# Fitting a nanobody to a sulfur carrier protein

Our target is the sulfur carrier subunit of molybdopterin synthase from an unclassified Candidatus Aminicenantes bacterium.

Here is its sequence: MTKVKVKLFGPFRDLFGGRELEFELPAEVRLRDLLRRLCDTSEREKQVFAGQEVLQPHVIIMKNGIPVPRPGGLETPLQDGDIIAIFPFLGGG

We start from this 115-residue nanobody: QLQLVESGGGLVQAGGSMRLSCAASRNIRYMVSGWHRQAPGKQRELVAKIVNELIYYADSVKGRFTISRDNTKNTVYLQMNSLKVEDTAVYYCAAEDLEAEETYWGQGTQVTVSS

The site on the target is largely hydrophobic, with F9, I60, M62, A85, F87 and F89 on strands. Loops contribute P57, P67, R70 and the tail from L90 onward, and a helix supplies R13. Numbering runs sequentially along each chain, without an antibody scheme.

At the outset, the binder's CDR1 touches target I66 and P67, CDR2 gathers around F89, and CDR3 reaches F87, F9 and R13. Every structure and every verdict on binding here comes from computation, not experiment. Each round makes replacements in the best design so far, which we call the incumbent.

## 1. L54S/I55L/E99D

We begin with L54S/I55L/E99D, and the modelled interaction gets much weaker. In the incumbent, binder L54 rests against target R70 and F89, I55 only grazes F89, and E99 touches F87. The variant cannot be placed reliably. Serine may give up useful hydrophobic surface, but we cannot separate the three replacements.

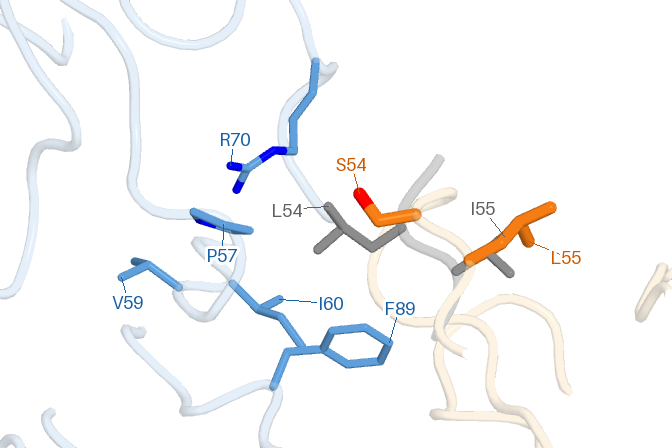
L54S and I55L are laid onto the incumbent's pose near target I60, R70 and F89, with old side chains gray, new ones orange and target residues blue. Throughout, dashed lines are the polar contacts of just the one model drawn; only those that persist from model to model count as bonds in the text.

## 2. N52W/L98K/E99V

With N52W/L98K/E99V, the modelled interaction weakens sharply. Binder N52 had touched target P67 and hydrogen-bonded to the V68 backbone, while L98 lay against I60 and F87, and E99 against F87. No dependable pose remains. Putting lysine's charge on that greasy patch is one plausible cost among several.

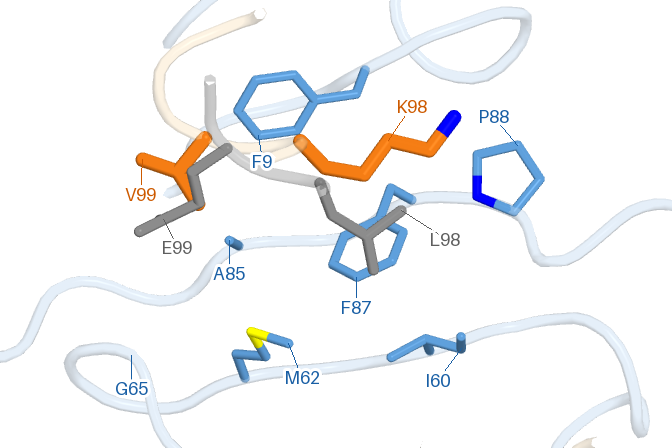
L98K and E99V are shown with target F9, I60, A85 and F87.

## 3. L98V

Next is L98V alone, which makes the modelled interaction much weaker. Leucine had reached target I60 and F87, and with valine the binder has no trustworthy placement. Both are hydrophobic, so in this incumbent reach or shape seems to matter.

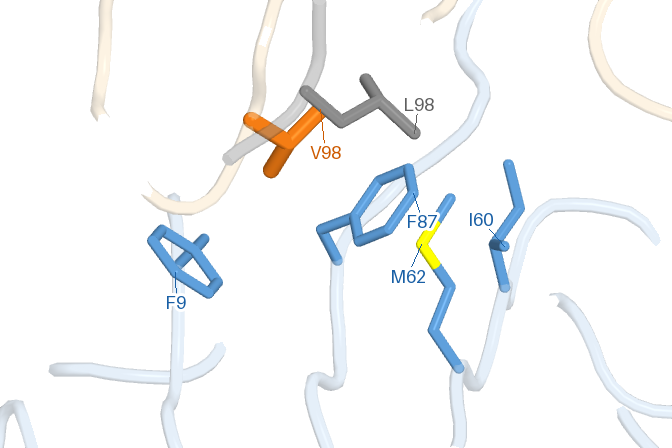
L98V appears beside target F9, I60, M62 and F87.

## 4. K49Y

K49Y, in CDR2, gives a weaker modelled interaction. The lysine had lain along target F89 and hydrogen-bonded to the L90 backbone. The variant's pose is uncertain, but a rigid ring probably struggles to do both jobs.

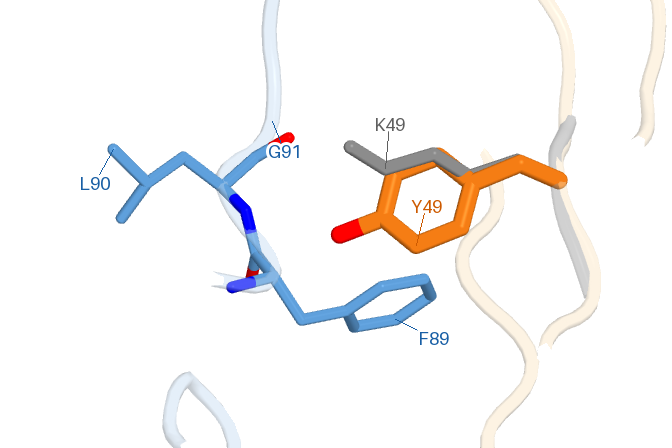
K49Y is overlaid on the incumbent's pose by target F89, L90 and G91.

## 5. K49T/Y56W/L98F

Now take K49T/Y56W/L98F: the modelled interaction gets far weaker. This changes the lysine that bonds to target L90, the tyrosine against F89 and G91, and the leucine against I60 and F87. Without a reliable pose, we cannot assign the loss to any one replacement.

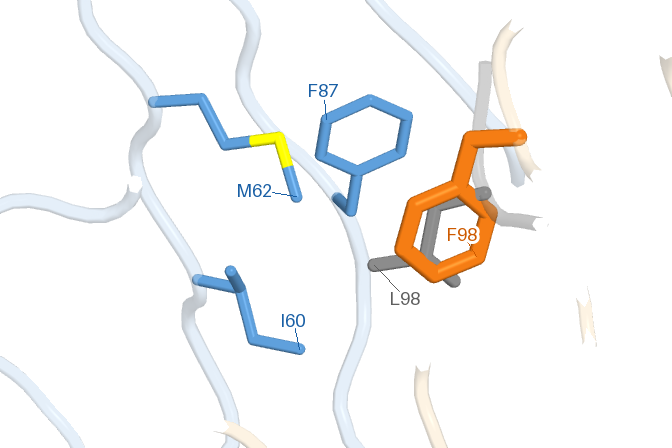
L98F is overlaid on the incumbent's pose near target I60, M62 and F87.

## 6. Y56F/L98R/E101R

Y56F/L98R/E101R greatly weakens the modelled interaction. Binder E101 had touched target F9 and formed a salt bridge with R13, which arginine would be expected to repel. Meanwhile, position 98 brings charge to a hydrophobic patch, and position 56 loses its hydroxyl. No clear pose emerges to distinguish these effects.

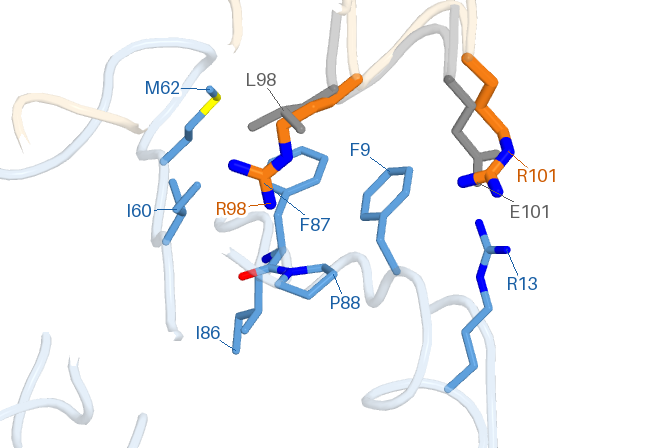
L98R and E101R are laid onto the incumbent's pose with target F9, R13, I60 and F87.

## 7. Y30W/V51F/L98V

With Y30W/V51F/L98V, the modelled interaction gets stronger, and all three replacements enter the incumbent. Binder W30 keeps the tyrosine's contacts with target I66 and P67. F51 retains I60 and F89 and extends to P67, while V98 keeps F87 and trades I60 for F9. Elsewhere, binder E53 meets target R70, E99 moves from F87 to F9 and A85, and L46 leaves G92.

Remember that L98V alone was very costly. Its companions change that outcome, perhaps because the larger ring at 51 covers I60 well enough to let CDR3 settle differently. Still, the credit belongs to the set.

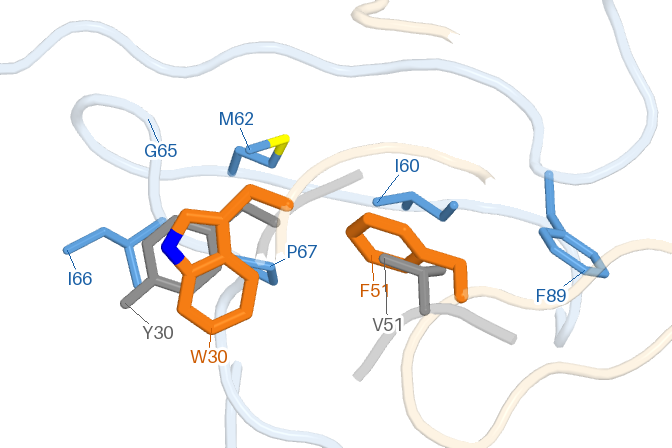
Y30W and V51F are shown among target I60, I66, P67 and F89.

## 8. K49W/F51I/E53Y

K49W/F51I/E53Y leaves the modelled interaction much weaker than the new incumbent's. Binder K49 had bonded to the backbone of target F89 and L90, F51 had covered I60, P67 and F89, and E53 had formed a salt bridge with R70. The variant has no credible placement, plausibly because polar anchors and an aromatic contact go together.

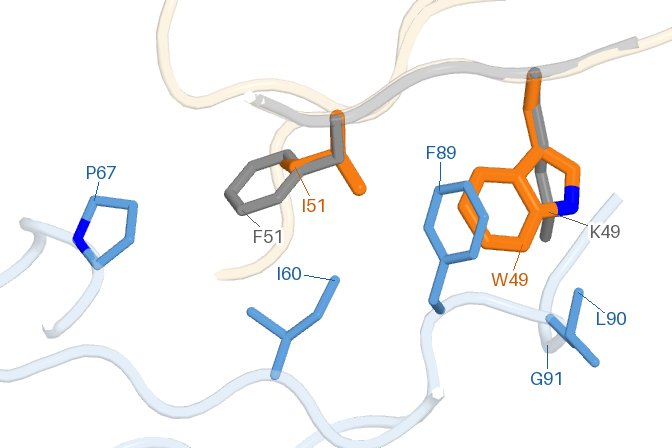
K49W and F51I are overlaid on the incumbent's pose near target I60, P67, F89 and L90.

## 9. Y56M

After Y56M, the modelled interaction is about the same, so the incumbent stays. Methionine lies against target F89 and L90 as tyrosine did, although binder E53 stops packing against R70. A nonpolar surface seems sufficient at 56, even without a ring.

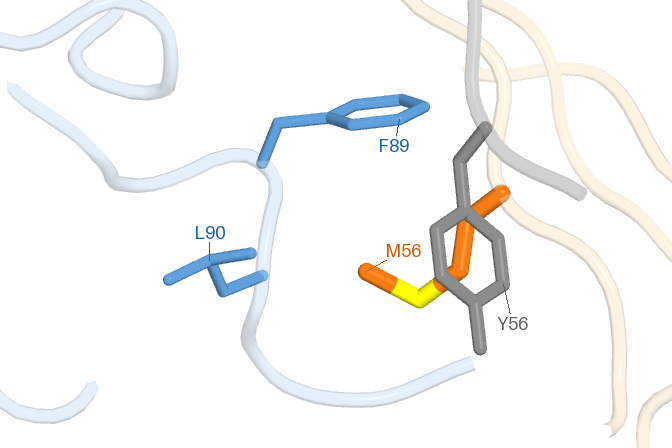
Y56M is shown beside target F89 and L90.

## 10. K49Y

We return to K49Y, now in the current incumbent, and the modelled interaction gets far weaker. Tyrosine gives up the backbone bonds to target F89 and L90, bonds to the P57 backbone instead, and touches I60 and F89. The whole binder shifts. Its V32 and H36 gain contacts, but W30 loses target P67, F51 loses F89, and E53 no longer leans on R70. This suggests that lysine helps hold the binder in register.

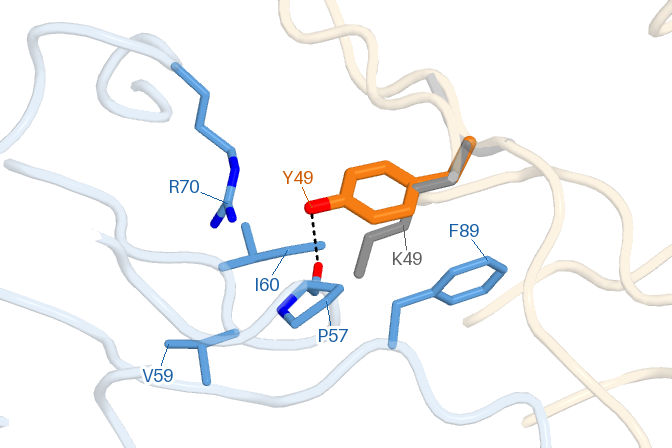
K49Y is shown with the old binder laid onto the new pose, near target P57, I60, R70 and F89.

## 11. E99M

E99M leaves the modelled interaction essentially unchanged and is not kept. Methionine holds target A85 but lets go of F9. Binder F51 gains M62, while E53 loses its packing against R70. Apparently, position 99 does not require a negative charge.

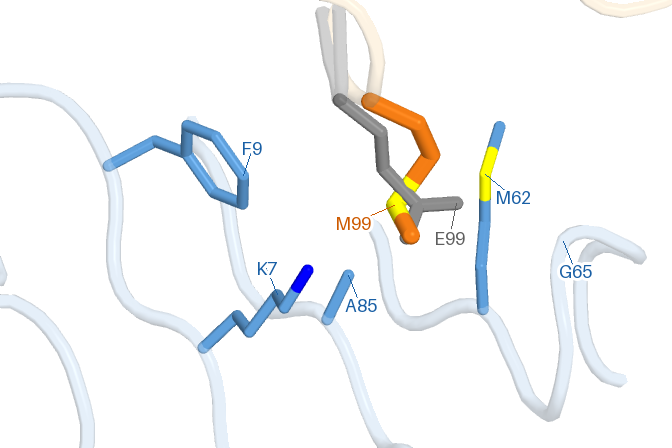
E99M appears with target K7, F9, M62 and A85.

## 12. T103N

T103N strengthens the modelled interaction and joins the incumbent. Neither threonine nor asparagine makes a lasting contact with the target from this CDR3 position, so the contacts do not explain the gain.

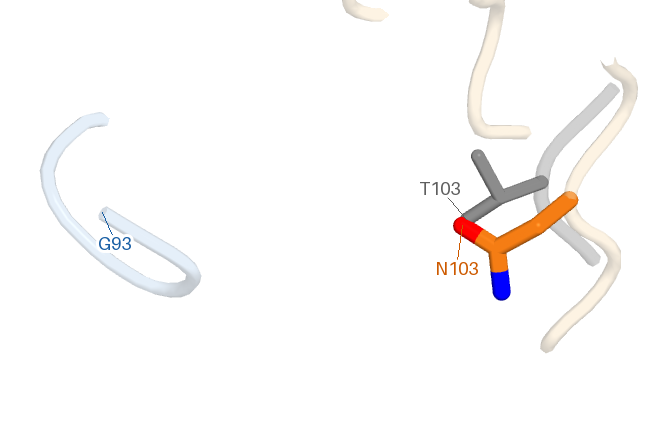
T103N is shown with target G93.

## 13. L54R

With L54R, the modelled interaction gets stronger, and we carry the arginine forward. Leucine had touched target I60 and F89. Arginine keeps both, lies against R70, and hydrogen-bonds to the backbone of P57 and V59. Binder F51 also gains F87. The long stem probably stands in for leucine, while the new bonds outweigh any repulsion from the nearby R70.

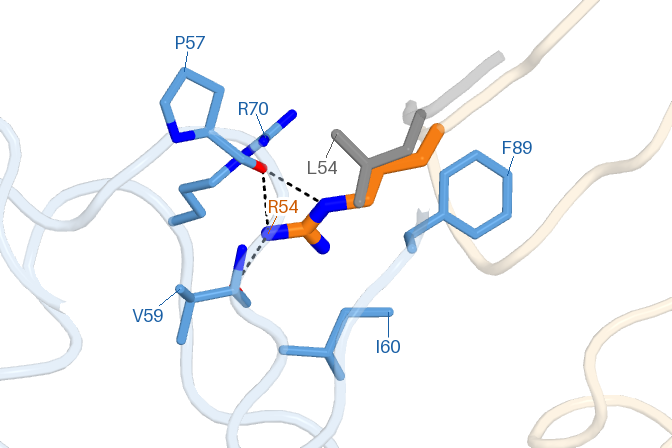
L54R is shown among target P57, V59, I60, R70 and F89.

## 14. E99Y

E99Y makes the modelled interaction weaker. Tyrosine leaves target F9, keeps A85, reaches N64, G65 and I83, and hydrogen-bonds through its backbone to K7. Binder E101 also gains a salt bridge with K7. Over in CDR2, however, F51 loses target F87, E53 loses its salt bridge with R70, and R54 stops packing against R70. The local gains may come at the expense of the fit elsewhere.

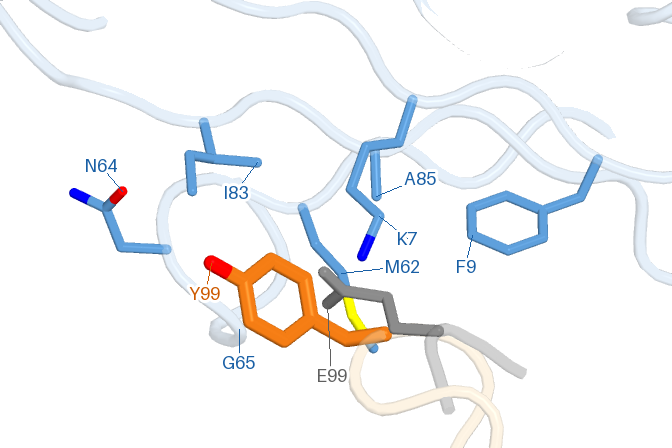
E99Y appears near target K7, F9, N64, G65, I83 and A85.

## 15. V32W

For V32W, in CDR1, the modelled interaction gets much weaker. Valine had touched only target F89, whereas tryptophan spreads over I60, F87, P88 and F89. The salt bridge from binder E53 to target R70 disappears. The large ring may be crowding an already well-filled space.

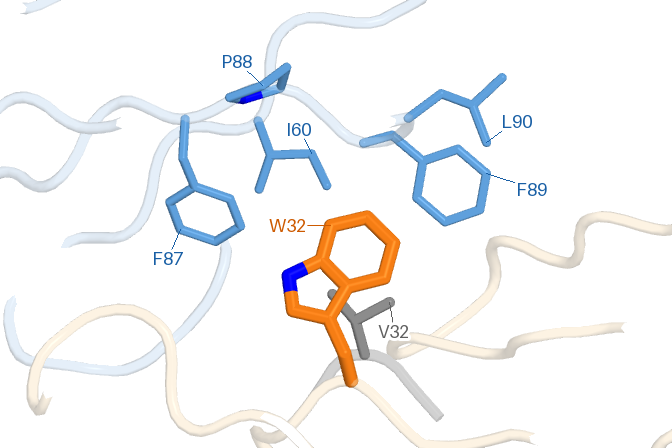
V32W is shown against target I60, F87, P88 and F89.

## 16. E99R

E99R weakens the modelled interaction greatly. Arginine keeps target F9 and A85 and adds M62, and binder L46 regains G92, so the contacts alone do not explain the loss. Since neutral methionine was tolerated, positive charge near target K7 is a possible cause, along with size.

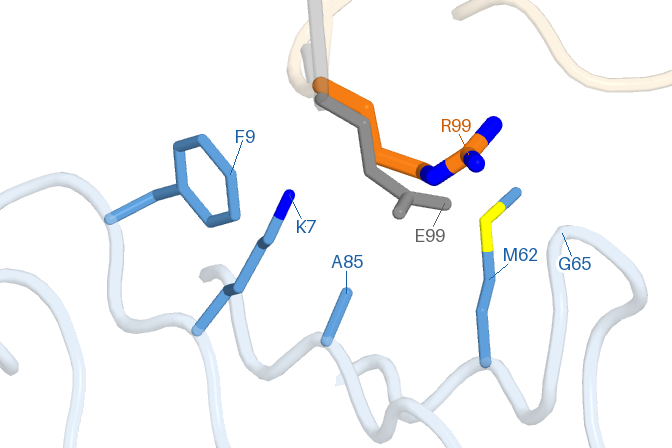
E99R appears with target K7, F9, M62 and A85.

## What this target wants

The best design comes from round 13 and carries Y30W/V51F/L54R/L98V/T103N. Its modelled interaction is far stronger than the starting design's, and its interface is predicted with confidence.

Here is its sequence: QLQLVESGGGLVQAGGSMRLSCAASRNIRWMVSGWHRQAPGKQRELVAKIFNERIYYADSVKGRFTISRDNTKNTVYLQMNSLKVEDTAVYYCAAEDVEAEENYWGQGTQVTVSS

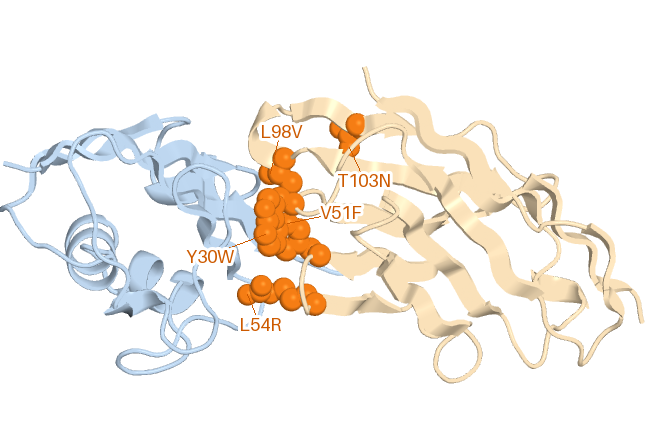
The whole final complex shows the target in pale blue and the binder in pale orange, with side chains that differ from the start as orange spheres.

The predictions favor hydrophobic cover for the target's strands. Binder F51 spans target I60, M62, P67, F87 and F89, with W30 on P67 and V98 on F9 and F87, a trio supported only as a set. Beside target F89, a small valine suits position 32, and either tyrosine or methionine suits 56.

Around that core, they favor long, flexible hydrogen-bond donors: binder K49 for the backbone of target L90, and R54 for that of P57 and V59. Acidic side chains meet the target's arginines, E53 pairing with R70 and E101 with R13 and R19, though neither is tested alone. Asparagine is preferred at 103 for reasons we cannot see.

The predictions argue against tyrosine at 49, tryptophan at 32, tyrosine or arginine at 99, and shortening L98 without the accompanying aromatic replacements. They favor side chains that fill the hydrophobic patch while leaving its polar anchors in place.